A helical surface that mixes charged and nonpolar side chains poses a double problem: a binder must cover the nonpolar patches while compensating any charge that it shields from water. The target here, an Hpt domain-containing protein from Pseudomonas, presented such a surface, with glutamates and glutamines among methionines and alanines.

Target sequence: MAGDIDLTSLEQLSRGDTASLQSLLQDLAASNEQDMARLMQLFTQHDVTGLADLAHRVKGGARIIKAQRLIQACEALESACAGLNSAVLTEAVDGLQQAMEQLEQQLAVNLI

The starting binder was a nanobody (VHH): EVQLVESGGGLVQAGGSLRLSCAASGSIDIILLSRWYRQAPGKQRELVASIFPSGSTLYVDSVKGRFTISRDNAENTLYLQMNSLKPEDTAVYYCWDLIVGPDTGRYWGQGTQVTVSS

Co-folded model of the target and the binder:
């Protein structure tokens, strides 16, 4: 199964330079790792406002790299945070964690 | 303070096996992502294997089928089972963890030497 991001889009952002692409991939992986950790901190704390803020910020970055599964998971979490159903919230957090894992796997395969 | 300590390295003949361990100690709530890296003399550090919260694993092509990453969450210990070792596997092996706790972040071990002789 192909990964969530389009490597062509990343190559355009790096202007085709291999060293710049590697640096961009490293930065994306570091950001994704920080976001994975932050998501679990906020969920453990039951910080619904923080979860919505994180989802909004992650979505912004996901749109730049055209990570559609990540975008959709962020939107689901934002929607769940606006509601008051704890089961829907838990499902949305799980979905975002899964999308972040998939992105991390794709980034790791493309890093040396 | 979180610390990662590798063990299990040593000298082994080609075709042999080694099992590396990485014990995480300190104030840890969750270990989210774990990896093994290695660095051969004169070369850049390279990813060897990853294990995710889901249990999914990822291996670099050169070790697929020979190496197995696993984690014991109850003991906060990461393992690398290395079979069919080759001289090309000679390196210092480092563990790496993404940890959630009072000091959330990424942590590195100090490394353990693996030497594979012909």
């Amino acid at each position: 199964m192909a990964g969530d991001i389009d490597l062509t889009s990343l190559e355009q952002l790096s202007r085709g330079d291999t060293a710049s692409l590697q640096s961009l991939l490293q930065d994306l992986a570091a950001s994704n790792e920080q976001d994975m950790a932050r998501l679990m901190q906020l969920f453990t704390q039951h910080d619904v406002t923080g979860l919505a803020d994180l989802a909004h910020r992650v979505k912004g970055g996901a749109r730049i790299i055209k990570a559609q599964r990540l975008i959709q998971a962020c939107e689901a979490l934002e929607s769940a945070c606006a509601g008051l159903n704890s089961a829907v919230l838990t499902e949305a957090v799980d979905g975002l964690q899964q999308a972040m894992e998939q992105l991390e796997q794709q980034l790791a395969v493309n890093l040396i | 303070e979180v610390q990662l300590v590798e063990s299990g390295g040593g000298l082994v003949q080609a075709g042999g096996s080694l099992r590396l361990s990485c014990a995480a100690s300190g104030s840890i709530d969750i270990i989210l992502l774990s990896r093994w890296y290695r660095q051969a003399p004169g070369k850049q550090r390279e990813l060897v294997a990853s294990i995710f919260p889901s249990g999914s694993t990822l291996y670099v092509d050169s070790v697929k089928g020979r190496f197995t990453i696993s984690r014991d969450n109850a003991e906060n210990t990461l393992y690398l089972q290395m079979n069919s070792l080759k001289p090309e596997d000679t390196a210092v092996y480092y563990c790496w963890d993404l940890i959630v706790g009072p000091d959330t972040g990424r942590y590195w071990g100090q490394g353990t030497q693996v030497t594979v002789s012909s």

All structures and effects below were computed by a structure prediction model, not measured, and real binding may differ. Residues are numbered sequentially along each chain, without an antibody numbering scheme. Each variant was made from the working design, the best one up to that point.

The first variant, F52H+L58M+R106Y, was far less likely to bind, by the model. In the binder's CDR2, F52 had rested against target E101, E104 and Q105, and L58 against target V109, while R106 in CDR3 had formed a salt bridge with target E33. The variant had no reliable placement on the target. Tyrosine could not supply arginine's charge, but the loss could not be assigned to one mutation.

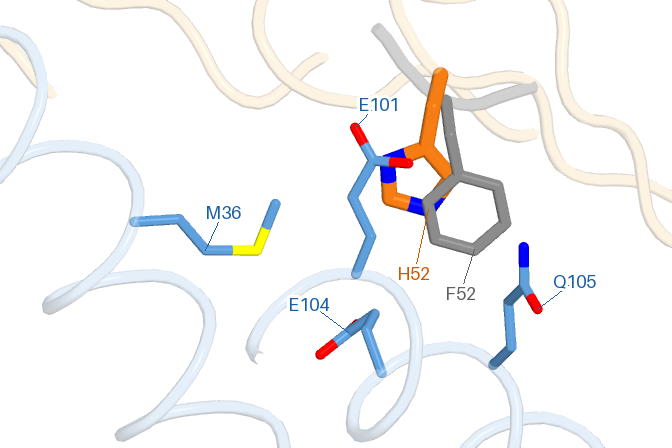
F52H overlaid on the earlier pose near target M36, E101, E104 and Q105, with the old side chain gray, the new one orange and target residues blue. Throughout, dashed lines are the polar contacts of just the one model drawn; the text counts only contacts that most of the models share.

With L58E alone, predicted affinity fell sharply. The leucine had covered target V109, and with glutamate the model found no convincing complex. A carboxylate was probably a poor partner for valine, especially on an already acidic face.

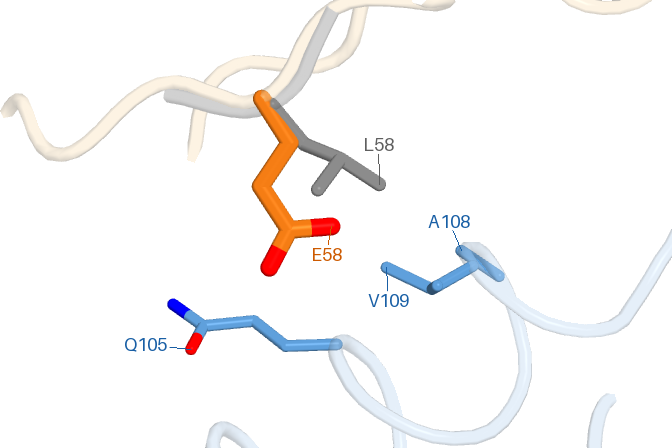
L58E superimposed on the earlier pose, beside target Q105, A108 and V109.

V100Q, in CDR3, sent computed binding far down. Valine had fitted against target A37 and Q41, whereas the glutamine variant's position was uncertain. The spot over that small alanine may have needed a compact, nonpolar side chain.

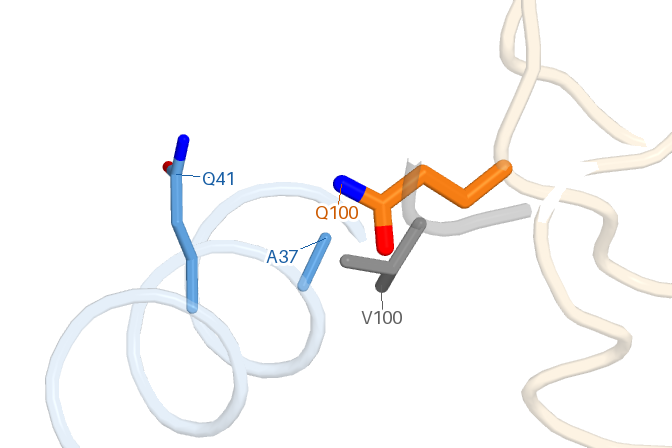
V100Q with target A37 and Q41.

P53Y+L58E+T104Y lowered predicted affinity. Binder P53 had only grazed target Q97 and E101, L58 had lain on target V109, and T104 had hydrogen-bonded to target Q41. The fall was smaller than with L58E alone, but without a dependable structure neither tyrosine could be credited.

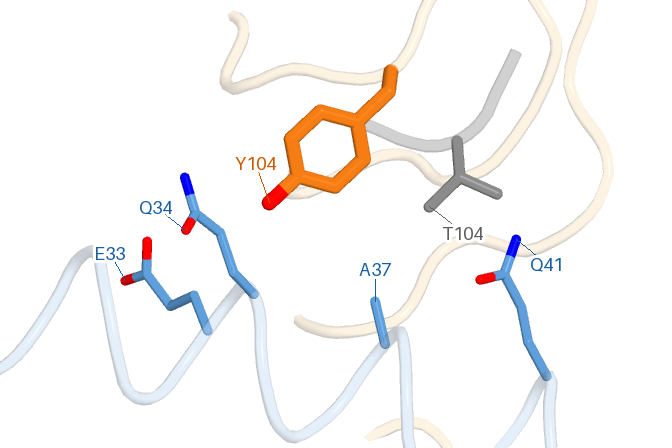
T104Y among target E33, Q34, A37 and Q41.

Computed binding dropped steeply with F52D. The ring had lain across target E101, E104 and Q105, and no clear binding mode emerged without it. Aspartate offered little packing surface and would probably have repelled those glutamates.

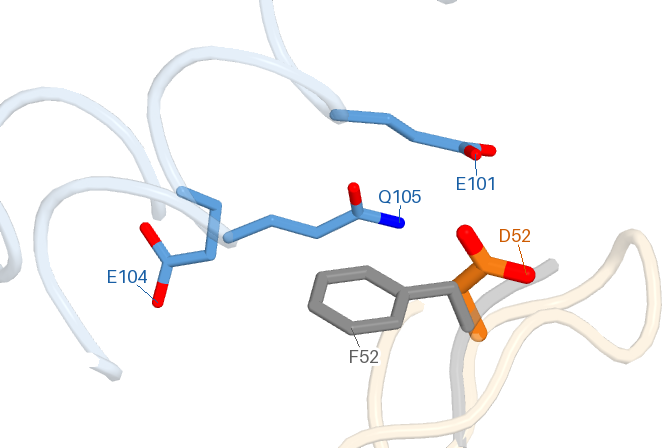
F52D laid onto the earlier pose, facing target E101, E104 and Q105.

R106W made the nanobody much less likely to bind, by the model. It removed the charge that had paired with target E33, and the complex became uncertain. Together with the earlier tyrosine, this suggested that aromatic bulk could not replace the salt bridge.

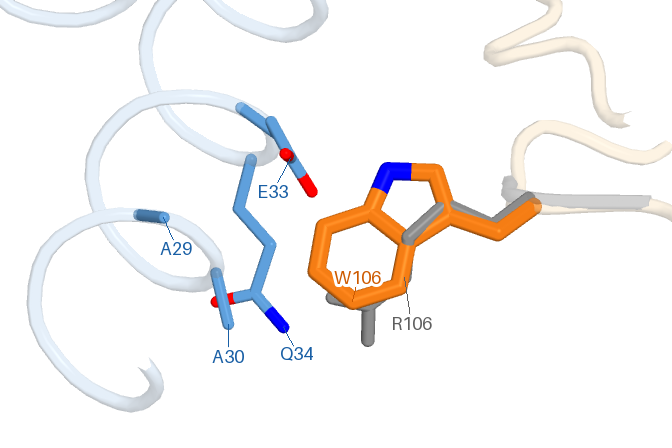
R106W overlaid on the earlier pose, near target A29, A30, E33 and Q34.

With S34R, in CDR1, predicted affinity rose greatly, and this variant became the working design. Neither serine nor arginine made a persistent contact with the target, so contacts did not explain the gain. Added positive charge near an acidic surface, or a change in how the loop was supported, remained possibilities.

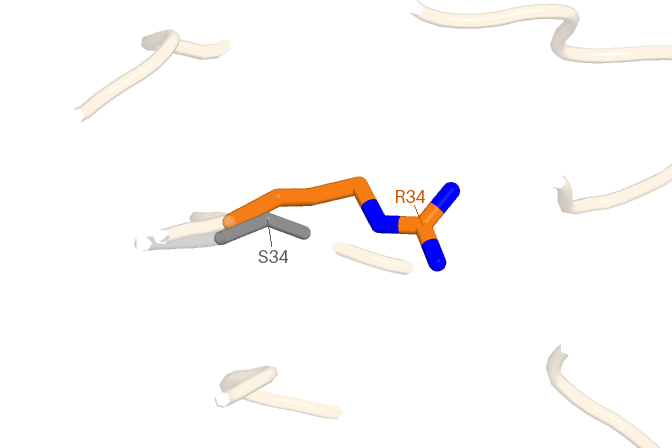
S34R, with no target residue near enough to draw.

L33R+P53H+S54Y brought a large fall in computed binding. In the working design, L33 leaned on target E104 and P53 on target E101, while S54 held E101 through hydrogen bonds, including a backbone one. The variant could not be placed reliably. Larger side chains may have crowded this close fit, even though arginine offered a complementary charge.

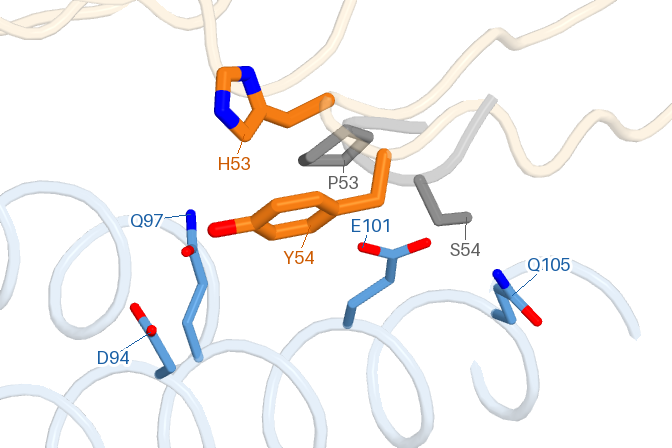
S54Y and P53H on the earlier pose, with target D94, Q97, E101 and Q105.

For L32H+F52T+S54L, predicted affinity was far lower. Binder L32 had covered target M36, A37 and M40, F52 had spanned target E101, E104 and Q105, and S54 had bonded to E101. No trustworthy pose remained. Losing the ring and the serine hydroxyl plausibly mattered, though the effects were not separated.

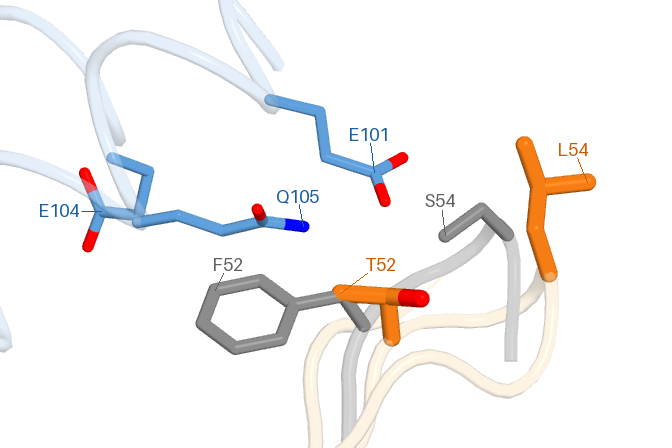
S54L and F52T on the earlier pose, beside target E101, E104 and Q105.

By the model, L32R was much less likely to bind. Leucine's packing on target M36, A37 and M40 gave way to an ill-defined complex. A long, positively charged side chain apparently did not suit this mostly nonpolar patch.

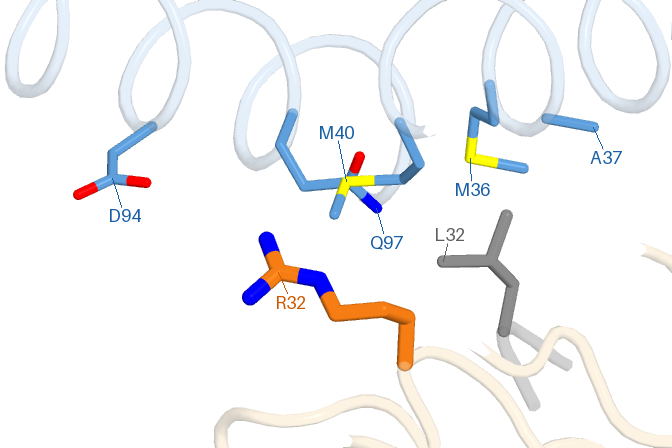
L32R with target M36, A37, M40, D94 and Q97.

L32E raised predicted affinity and joined S34R in the working design. Glutamate kept the packing on target M36, gave up that on A37 and M40, and added a hydrogen bond to target Q97. Binder P53 also settled against target M36 and Q97, and framework residue V60 against target I112. Position 32 thus seemed to lie at a boundary, where a side chain's carbons could cover methionine while its tip accepted a hydrogen bond.

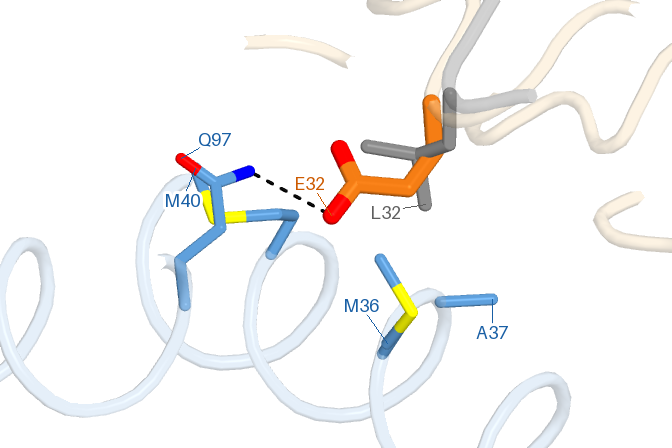
L32E with target M36, A37, M40 and Q97.

Computed binding went far down with D29L+P53R+T104Y. Binder D29 had lacked a stable contact, and leucine merely brushed target T44. R53 lay on target M40 instead of M36, Q97 and E101, while Y104 traded the hydrogen bond to target Q41 for packing on A37. Binder F52 gained target M36, but the binder lost L33's packing on E104, S54's backbone bond to E101 and V60's contact with I112. Such scattered losses suggested that the whole interface had shifted.

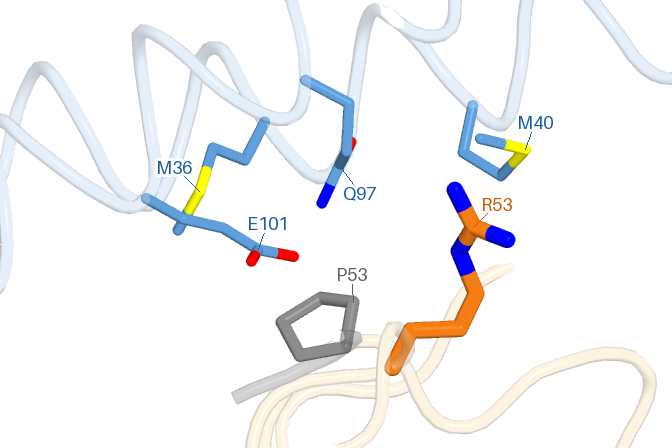
P53R near target M36, M40, Q97 and E101.

E32V+S54P+G101K cut predicted affinity severely, leaving no credible pose. Valine could not reproduce binder E32's hydrogen bond to target Q97, and proline had neither a hydroxyl nor a backbone NH to offer target E101. Binder G101 had only skimmed target Q41, though replacing glycine could also have restricted CDR3.

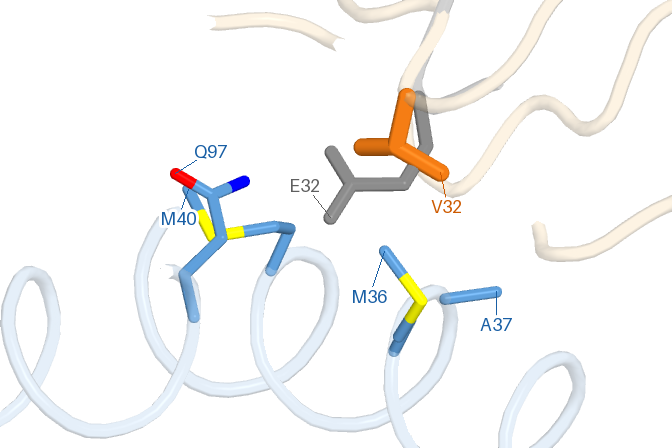
E32V superimposed on the earlier pose, by target M36, A37, M40 and Q97.

The S54R variant was less likely to bind, by the model. In place of serine's hydrogen bonds to target E101, arginine formed salt bridges with target D94 and E101, bonded to Q97 and the D94 backbone, and lay against Q98 and E101. Binder S56 also gained a bond to target Q105. However, binder E32 moved from target M36 to M40, P53 lost target Q97, and V60 lost target I112. The new polar contacts evidently did not suffice, perhaps because they displaced neighboring packing.

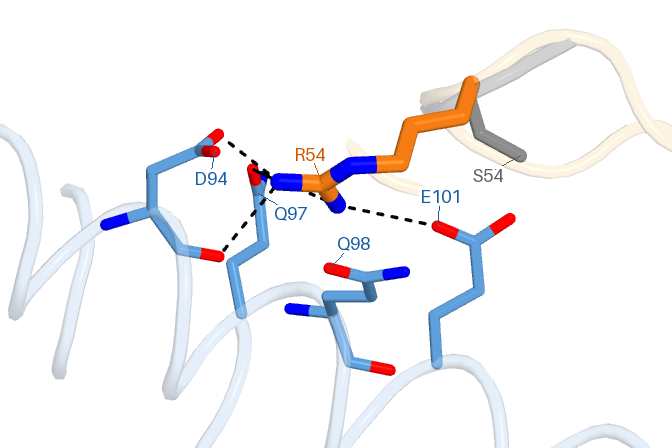
S54R among target D94, Q97, Q98 and E101.

P53R alone left computed binding about level and was not kept. Proline's packing on target M36, Q97 and E101 became glancing contact with M40, Q97 and E101. Binder F52 picked up target M36 while V60 lost target I112, so gains and losses may have balanced. This mutation by itself therefore did not account for the fall with D29L+P53R+T104Y.

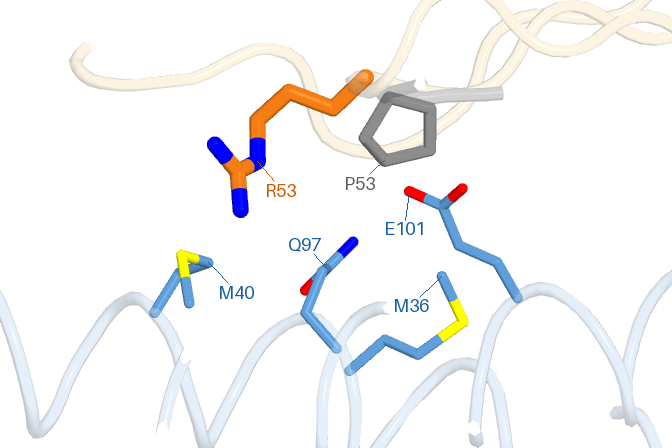
P53R with target M36, M40, Q97 and E101.

After W96K+V100Y+T104Q, predicted affinity plunged. These CDR3 residues had worked along one target helix, W96 on E33, V100 on A37, M40 and Q41, and T104 bonded to Q41. The model could not settle on a complex. Removing tryptophan's broad surface or enlarging the valine might each have spoiled the fit.

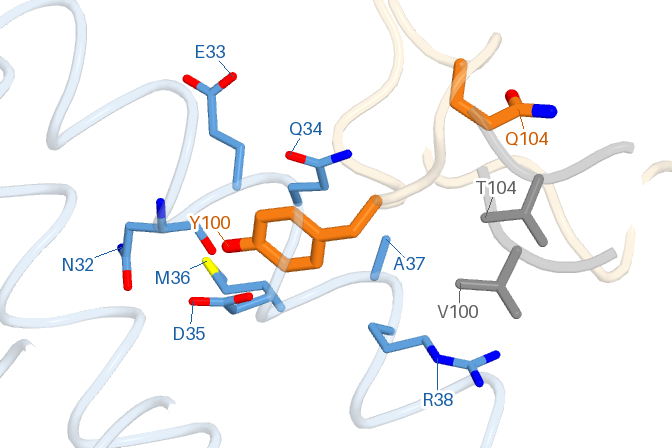
V100Y and T104Q on the earlier pose, along target N32 through R38.

R35K+F52Y+P53R moved computed binding up, and all three mutations entered the working design. Binder K35 retained arginine's salt bridges with target E33 and E104. Y52 kept the ring against target E101, E104 and Q105 and added a hydrogen bond to E104, while R53 exchanged proline's contacts for packing on target M40. The tyrosine hydroxyl was a plausible source of the gain, since P53R alone had been neutral, but no variant isolated it.

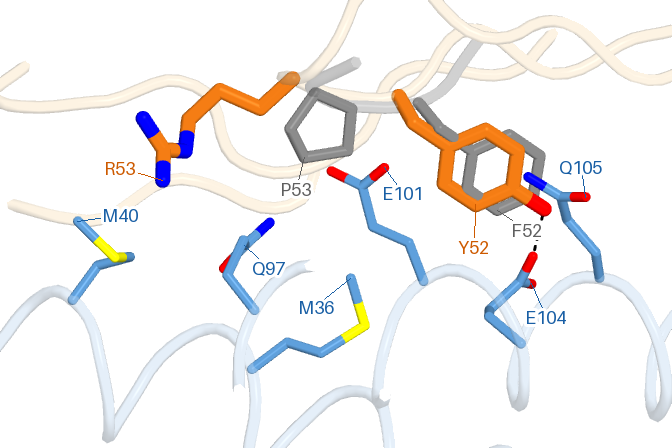
F52Y and P53R with target M36, M40, Q97, E101, E104 and Q105.

E32N+L58Y+R106M was far less likely to bind, by the model, and its pose was unresolved. Binder E32 had reached target M36 and Q97, and L58 by then made only light contact with target Q105, A108 and V109. Binder R106 had paired with target E33 and bonded to the backbone of target A30. Losing that arginine fitted the earlier pattern, though the shorter asparagine or bulkier tyrosine could have contributed.

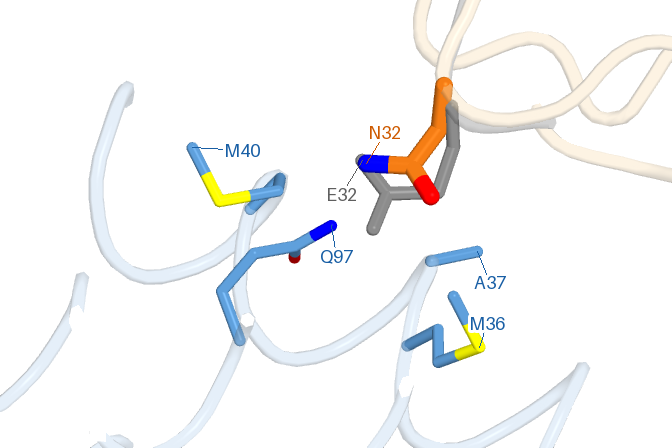
E32N laid onto the earlier pose, near target M36, A37, M40 and Q97.

The best design overall carried L32E+S34R+R35K+F52Y+P53R, with a confidently modelled interface and a predicted affinity far above the start.

Final sequence: EVQLVESGGGLVQAGGSLRLSCAASGSIDIIELRKWYRQAPGKQRELVASIYRSGSTLYVDSVKGRFTISRDNAENTLYLQMNSLKPEDTAVYYCWDLIVGPDTGRYWGQGTQVTVSS

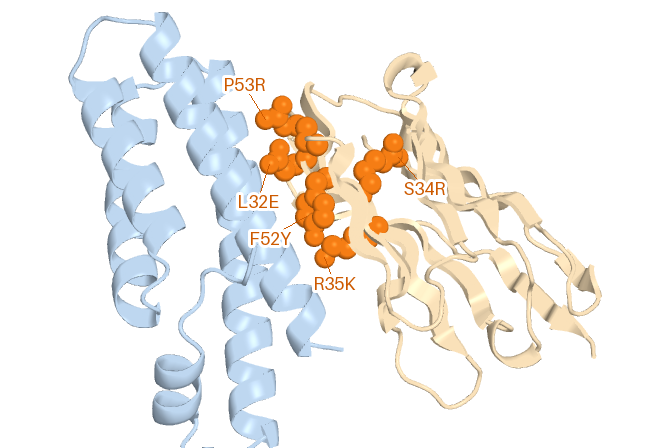
The whole final complex, with the target pale blue, the binder pale orange and side chains that differ from the start as orange spheres.

Taken together, the predictions favored a binder that met the target's glutamates with well-placed positive charges and hydrogen-bond donors. That meant lysine or arginine at binder position 35 between target E33 and E104, arginine at 106 for target E33, an aromatic ring at 52 (tyrosine in the best design), and a small serine at 54 for target E101. Arginine at binder position 34 was strongly favored despite having no lasting contact.

They also favored glutamate at binder position 32, spanning target M36 and Q97, and compact valine at 100 over target A37, M40 and Q41. Binder I30, L33, R53, V60, W96 and L98 supplied further packing, and T104 a hydrogen bond. The changes to avoid, by the model, were acids at binder positions 52 or 58, glutamine at 100, and loss of the arginine at 106. Positive charge was no general remedy for this acidic target, since arginine at binder position 32 or 54 lowered predicted affinity.